The target is a gene transfer agent family protein from Pseudomonadota. The site is a largely helical surface on which nonpolar side chains lie beside a few charged ones, and the binder is a nanobody.

Target sequence, possibly one domain of the protein: MSLCAIDLEWGDGTYTFALPIAQLEELQRICDAGPMVIAERLRHGIWKIEDVHATMRLGLIGGGMAPVDAMRLVKTYVHDRPWGESALPALAVISAALFGKPDEPVGKSPADGEESVPPAQTESSTSETSTASAA

Starting nanobody: QVQLVESGGGLVQAGGSLRLSCAASGYTSSIFLIGWFRQAPGKEREGVAAMLWDVDLTLYADSVKGRFTISRDKGKNTVYLQMDSLKPEDTATYYCAALVPVPGGRLKRQWGQGTQVTVSS

Structure prediction before any mutation:
Amino acid sequence: MSLCAIDLEWGDGTYTFALPIAQLEELQRICDAGPMVIAERLRHGIWKIEDVHATMRLGLIGGGMAPVDAMRLVKTYVHDRPWGESALPALAVISAALFGKPDEPVGKSPADGEESVPPAQTESSTSETSTASAA
Amino acid sequence: QVQLVESGGGLVQAGGSLRLSCAASGYTSSIFLIGWFRQAPGKEREGVAAMLWDVDLTLYADSVKGRFTISRDKGKNTVYLQMDSLKPEDTATYYCAALVPVPGGRLKRQWGQGTQVTVSS
Repeated sequence: MSLCAIDLEWGDGTYTFALPIAQLEELQRICDAGPMVIAERLRHGIWKIEDVHATMRLGLIGGGMAPVDAMRLVKTYVHDRPWGESALPALAVISAALFGKPDEPVGKSPADGEESVPPAQTESSTSETSTASAA
Repeated sequence: QVQLVESGGGLVQAGGSLRLSCAASGYTSSIFLIGWFRQAPGKEREGVAAMLWDVDLTLYADSVKGRFTISRDKGKNTVYLQMDSLKPEDTATYYCAALVPVPGGRLKRQWGQGTQVTVSS
């Protein structure tokens, strides 16, 4: 299993968030948008309240919290506070799900129509920057 | 189009440290997320750590939290994974991966070639 669950310092402590497929499907229905669109809205600051509220709530549920407890936390730390304070946490939650998605290896789309030619094969070039700095 | 080249892998004793580098080139301003996956023999590839390119947020798998640190130099297109307190179960091929938005609100993954990390007991 990929990086699916993350612990974030958020609200009054550290909580586990995850968006397994069931929570992603519910999030998609609530926000009327796919997870990638939600992530772009969060990243660009053009989010809707449900992009923040539902992502945090469903993330807590997917991380193992009971739904009533998740709703109570999100009311306290999203609804009752400035909305922007949880936009970055919401982006982190959905980004973990997008980053860790198990069935998207490079160039693996069987049918695909998303683009005409796989670009990966023509872009093999290497650039090494020696900026290793140890603190 | 983004290209990724990993380096810094090697053999290290348990309890030791390594730092991996991922040099990104090409249209790097288009990267949404970048980070590291690993794959041990006989296991599925798993996400280890990631960060957003334009926002100061980092993400860690539970198994590495507190031991691994992902970072990026300001003004450079190199992402690092500092791996401390290494254990034999961290032995794997480590891959850098970038998620890049493409038209239509979709994300495309770009992978590096991989670098081997072997932790001996």

Residues are numbered sequentially along each chain, without an antibody numbering scheme. Every structure here, and every gain, loss or tie, is a computational estimate and not a measurement.

In the starting model, the nanobody's Leu33, Phe37, Ala50 and Leu99 gather around target Phe99. Its CDR2 loop lies along the target helix running from Leu88 to Ala96, and its CDR3 loop reaches target Met36. Each trial alters the best design so far, called the template.

Trial 1 combines Phe32Glu in CDR1, Asp54Glu in CDR2, and Leu107Asn and Gln110Asn in CDR3. Checked in silico, the set looks like a large downgrade. In the template, Phe32 rests against target Ala39, Arg43 and Leu91, Asp54 forms a salt bridge with target Arg43, and Leu107 meets target Met36 and Leu98. Gln110 has no lasting contact. The variant cannot be placed reliably on the target. Turning two hydrophobic contact residues polar is a plausible cause, but no single replacement can be blamed.

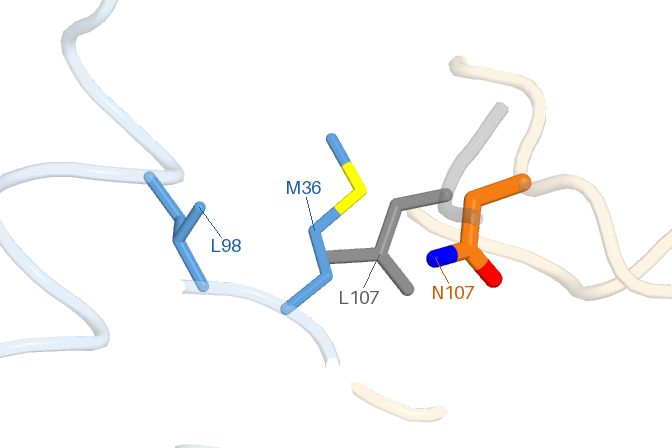
Leu107Asn is laid onto the template's pose beside target Met36 and Leu98, with the old side chain gray, the new one orange and target residues blue. Only one of the repeated predictions is pictured each time, with dashes for its possible hydrogen bonds; the text goes by what most predictions agree on, which may be fewer bonds.

Trial 2 makes Asp54Glu and Val55Thr in CDR2, with Leu99Ile and Arg109Tyr in CDR3. The predicted interaction loses a great deal of strength against the template, and no dependable binding arrangement emerges. Besides lengthening the salt-bridging side chain, the set alters Val55, which touches target Leu88, and Leu99, which touches target Phe99. It also removes Arg109, which hydrogen-bonds to the backbone of target Phe99 and Lys101. Tyrosine is unlikely to reproduce those bonds, although its effect is not isolated.

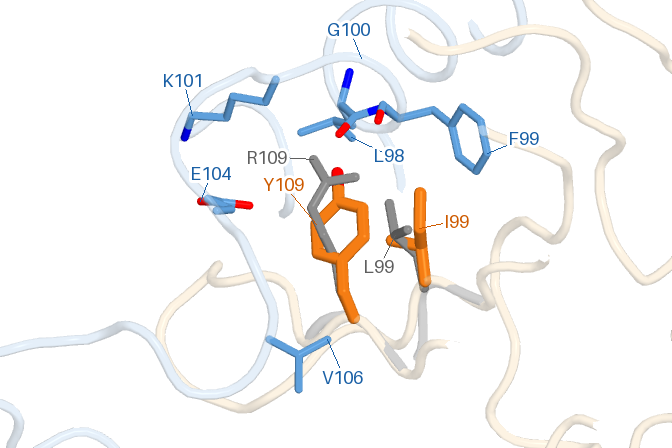
Arg109Tyr and Leu99Ile are laid onto the template's pose near target Leu98, Phe99, Gly100 and Lys101.

Trial 3 makes Asp54Gly alone. Modelled binding suffers severely, and the nanobody no longer has a well-defined position. Glycine has no carboxylate to pair with target Arg43 and also makes the loop more flexible. The result suggests that the salt bridge, perhaps together with the local shape of CDR2, helps to anchor the complex.

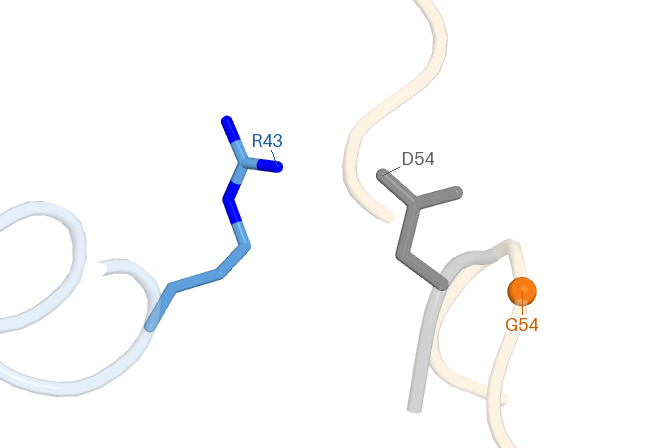
Asp54Gly is laid onto the template's pose opposite target Arg43.

Trial 4 makes Pro101Trp in CDR3, and the computed verdict is strongly unfavorable. The proline only grazes target Glu40 and Arg43, and with tryptophan no credible complex is found. A bulky indole ring probably fits poorly beside these charged residues. A light contact need not mean that there is room to spare.

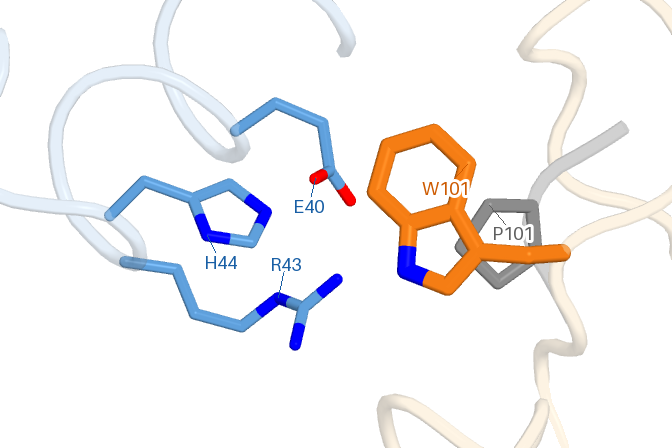
Pro101Trp is laid onto the template's pose near target Glu40, Arg43 and His44.

Trial 5 makes Gly35Asp at the end of CDR1. Under this replacement the interface is expected to become much weaker. Gly35 just brushes target Phe99, whereas the variant finds no settled placement. Having no side chain, glycine may leave the space that the target's ring needs. Aspartate would intrude there and bring a charge into nonpolar surroundings.

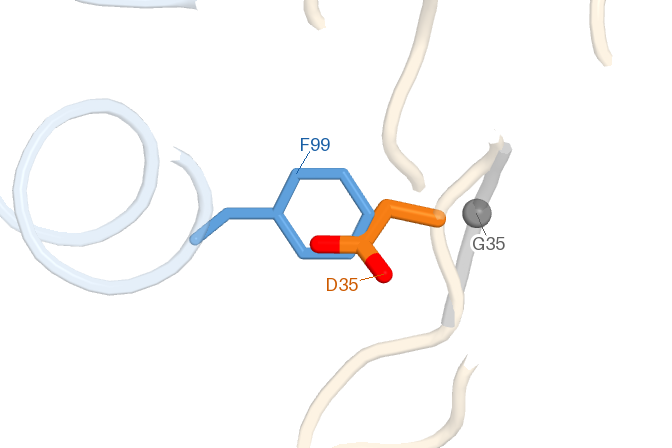
Gly35Asp is laid onto the template's pose next to target Phe99.

Trial 6 makes Leu107Gly in CDR3, which looks like an upgrade in silico. The leucine lay against target Met36 and Leu98, while glycine retains only a faint contact with Met36. The nanobody repositions, however. Its Leu99 leaves target Phe99 for Met36, its Gly105 forms a backbone-to-backbone hydrogen bond with Met36, and its Phe32 gains target Glu40. Removing the side chain apparently lets the loop settle in a way that outweighs the lost contact. This variant becomes the template.

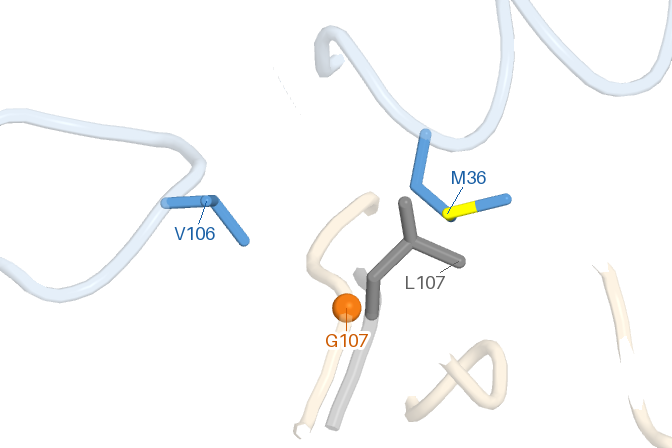
Leu107Gly is shown near target Met36 and Val106, with the previous binder laid onto the new pose.

Trial 7 combines Gly35Asp with Leu99Ile, Gly105Glu and Arg109Val in CDR3. The modelled interaction is far weaker than the template's, with no trustworthy arrangement of the two proteins. Leu99 had been touching target Met36 and Leu98, and Gly105 bonding to the Met36 backbone. Arg109 had been bonding to the backbone of target Leu98, Phe99 and Lys101, which a valine side chain cannot do. Since Gly35Asp was damaging by itself on the earlier template, the result says little about the other three replacements.

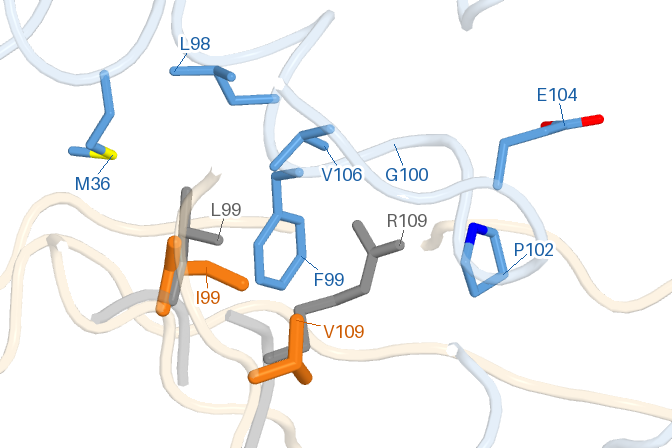
Arg109Val and Leu99Ile are laid onto the template's pose near target Met36, Leu98, Phe99 and Gly100.

Trial 8 makes Phe32Tyr in CDR1, and predicted binding is essentially unaffected. Tyrosine keeps the ring's contacts with target Met36, Ala39, Glu40 and Arg43 and adds a hydrogen bond to target Ser95. Meanwhile the nanobody moves, and its Leu52 loses touch with Arg43. The gain and loss may cancel, and a hydroxyl must also give up water to bond at an interface. The template keeps phenylalanine.

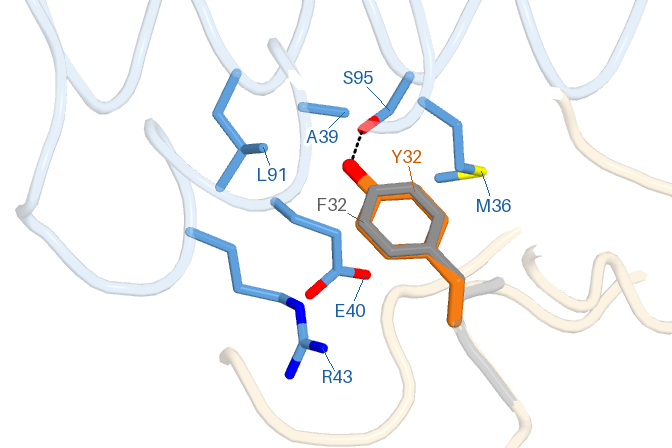
Phe32Tyr is shown among target Met36, Ala39, Glu40, Arg43 and Ser95, with the previous binder laid onto the new pose.

Trial 9 makes Pro101Ser, and the computed verdict is favorable. In the current template, the proline sits against target Met36 and Glu40. Serine instead hydrogen-bonds to Glu40, while the accompanying movement costs the nanobody's Gly105 its backbone bond with Met36. Taken with the tryptophan result, this suggests that the position suits a small polar group able to partner the target's carboxylate. Ser101 is carried forward.

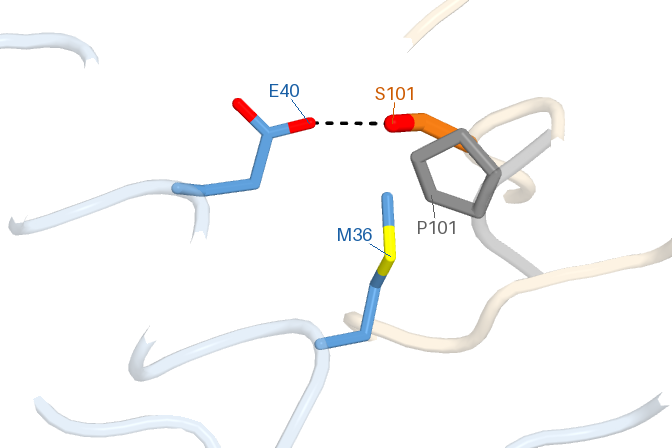
Pro101Ser is shown beside target Met36 and Glu40, with the previous binder laid onto the new pose.

Trial 10 makes Phe32Tyr on this new template. The interface is now expected to become weaker. The ring keeps its neighbors and adds target Leu91, but the hydrogen bond to target Ser95 does not appear. As the nanobody reorients, the backbones of its Ser29 and Ile31 bond to target Arg43, and its Leu52 gains target Ala92. Its Leu52 and Val55 both lose Arg43, and its framework Glu46 loses target Ser2. These exchanges do not clearly explain the decline, although a hydroxyl without a partner may contribute. Phe32 stays.

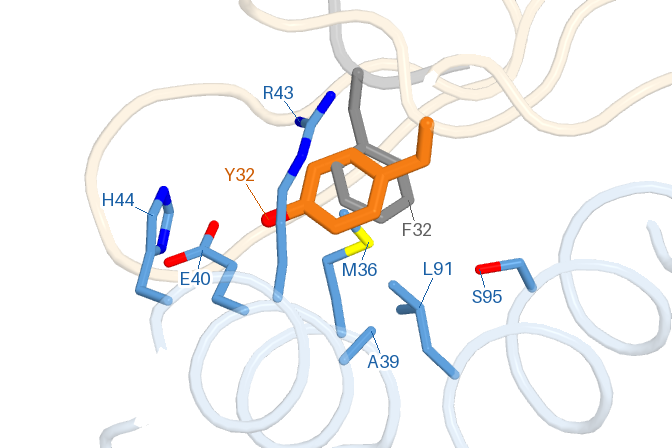
Phe32Tyr is shown among target Met36, Ala39, Glu40, Arg43 and Leu91.

Trial 11 combines Leu33Ile in CDR1, Val55Ile in CDR2, and Arg106Gly and Lys108Glu in CDR3. Checked in silico, the set looks like an upgrade. Ile33 preserves the contacts with target Ser95 and Phe99, Ile55 preserves the one with target Arg43, and position 106 still only skims target Met36. Glu108 gives up the lysine's contact with target Glu114.

The gains appear elsewhere as the complex adjusts. The nanobody's framework Phe37 reaches target Gly100 and Pro102, and its Arg109 lies against target Phe99, while its Glu46 and Leu52 lose target Ser2 and Arg43, respectively. A closer fit around target Phe99 may account for the improvement, but no one replacement can be credited. All four enter the template.

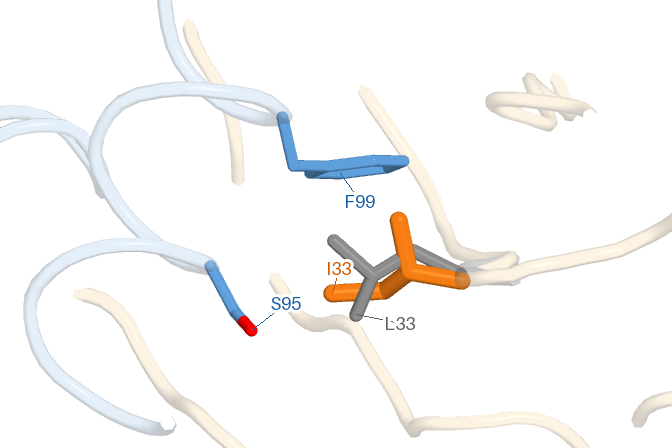
Leu33Ile is shown beside target Ser95 and Phe99, with the previous binder laid onto the new pose.

Trial 12 makes Leu52Phe in CDR2. The predicted interaction loses much of its strength. Leucine meets target Leu91, whereas phenylalanine lies against target Ala92, Ser95 and Ala96. The nanobody is displaced, and its framework Trp111 loses target Pro102. The larger ring seems to gain its own contacts at the expense of the overall fit, so Leu52 is retained.

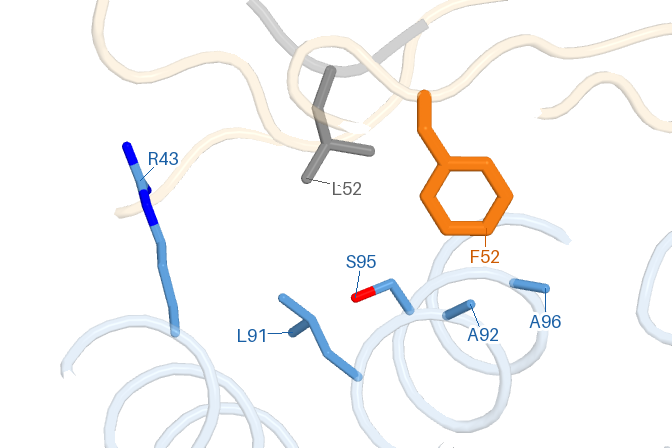
Leu52Phe is shown along target Leu91, Ala92, Ser95 and Ala96.

Trial 13 makes Ala50Gln in CDR2, with Ser101Ala, Gly105Tyr and Gly107Thr in CDR3. Computed binding suffers badly, and the variant cannot be positioned with any certainty. Ala50 had been touching target Phe99, and Ser101 bonding to target Glu40. Both glycines lay lightly against target Met36, with Gly105 also near target Val37. The set removes a hydrogen-bonding hydroxyl and enlarges three small residues, and any of these changes could contribute.

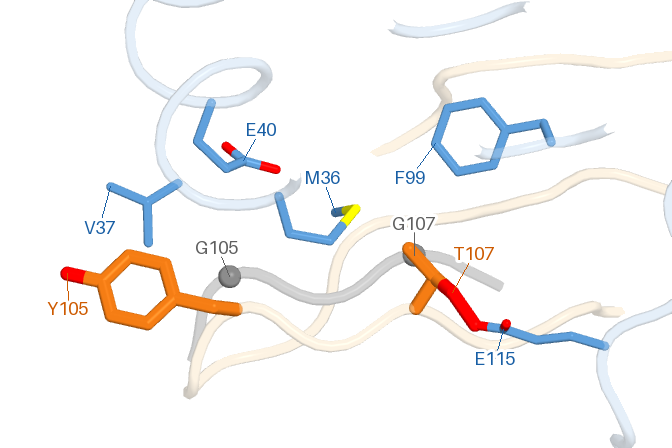
Gly107Thr and Gly105Tyr are shown near target Met36, Val37 and Glu40.

Trial 14 makes Gly35Arg. The modelled verdict is strongly unfavorable, and the glycine's slight contact with target Phe99 gives way to a model with no reliable placement. Side chains of both charges have now fared poorly here. Crowding or burial of charge beside the target's ring would explain both results, and the trials do not distinguish between them.

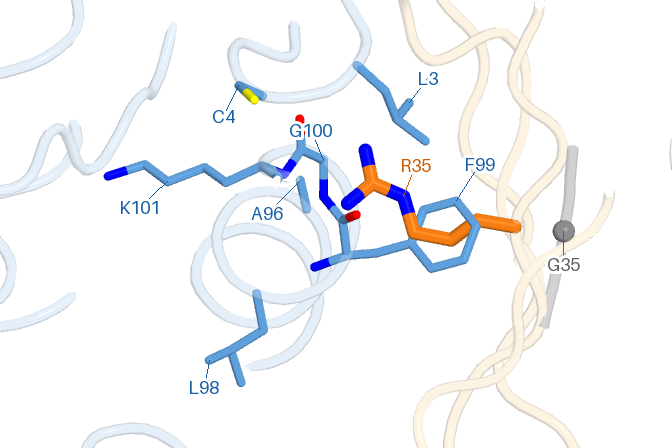
Gly35Arg is laid onto the template's pose near target Ala96, Leu98, Phe99 and Gly100.

Trial 15 makes Gly105Phe in CDR3, under which the interface is expected to become weaker. Glycine lightly touches target Met36 and Val37, but phenylalanine makes no persistent contact, and the nanobody's Leu99 loses Met36. The replacement may disturb the loop's local shape while offering nothing in return. The template is unchanged.

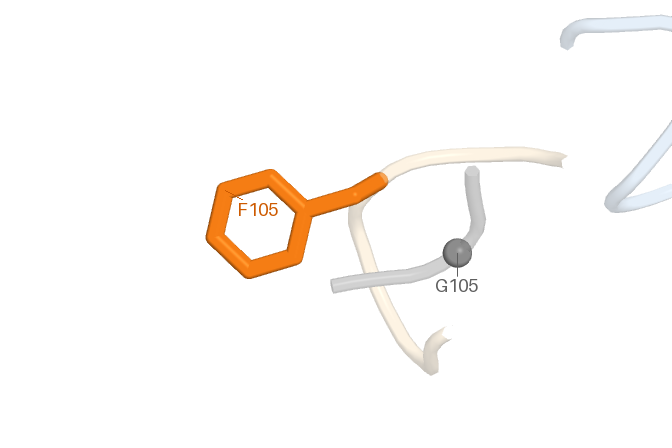
Gly105Phe is shown with the previous binder laid onto the new pose and no target residue close enough to be drawn.

The best design is therefore the one from trial 11, carrying Leu33Ile, Val55Ile, Pro101Ser, Arg106Gly, Leu107Gly and Lys108Glu. It is predicted to bind far better than the starting nanobody, and its interface is modelled with confidence.

Final nanobody: QVQLVESGGGLVQAGGSLRLSCAASGYTSSIFIIGWFRQAPGKEREGVAAMLWDIDLTLYADSVKGRFTISRDKGKNTVYLQMDSLKPEDTATYYCAALVSVPGGGGERQWGQGTQVTVSS

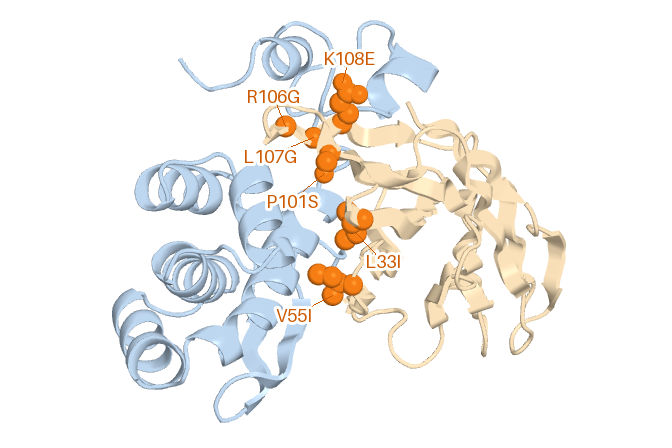
The whole final complex is shown with the target pale blue, the binder pale orange and the side chains that differ from the start as orange spheres.

For this target, the predictions favor a nonpolar pocket around its Phe99, formed by the binder's Ile33, Phe37, Ala50 and Ala97, with glycine at position 35. Binder Arg109 bonds to the adjacent target backbone, and Trp111 covers target Pro102, Pro118 and Pro119. Leucines at binder positions 52, 57 and 59 line the target helix from Leu91 to Ala96, while Phe32 and Leu99 meet target Met36. Several of these roles rest on modelled contacts alone, without a single replacement to test them.

At the charged part of the site, the predictions favor binder Asp54 opposite target Arg43 and a small hydrogen-bond donor, Ser101, opposite target Glu40. Near target Met36, they favor glycine at binder positions 105 and 107. They disfavor removing the carboxylate at binder position 54, placing a charged side chain at 35, and introducing large aromatic rings at 52, 101 or 105. Tyrosine at 32 offers no predicted advantage over phenylalanine.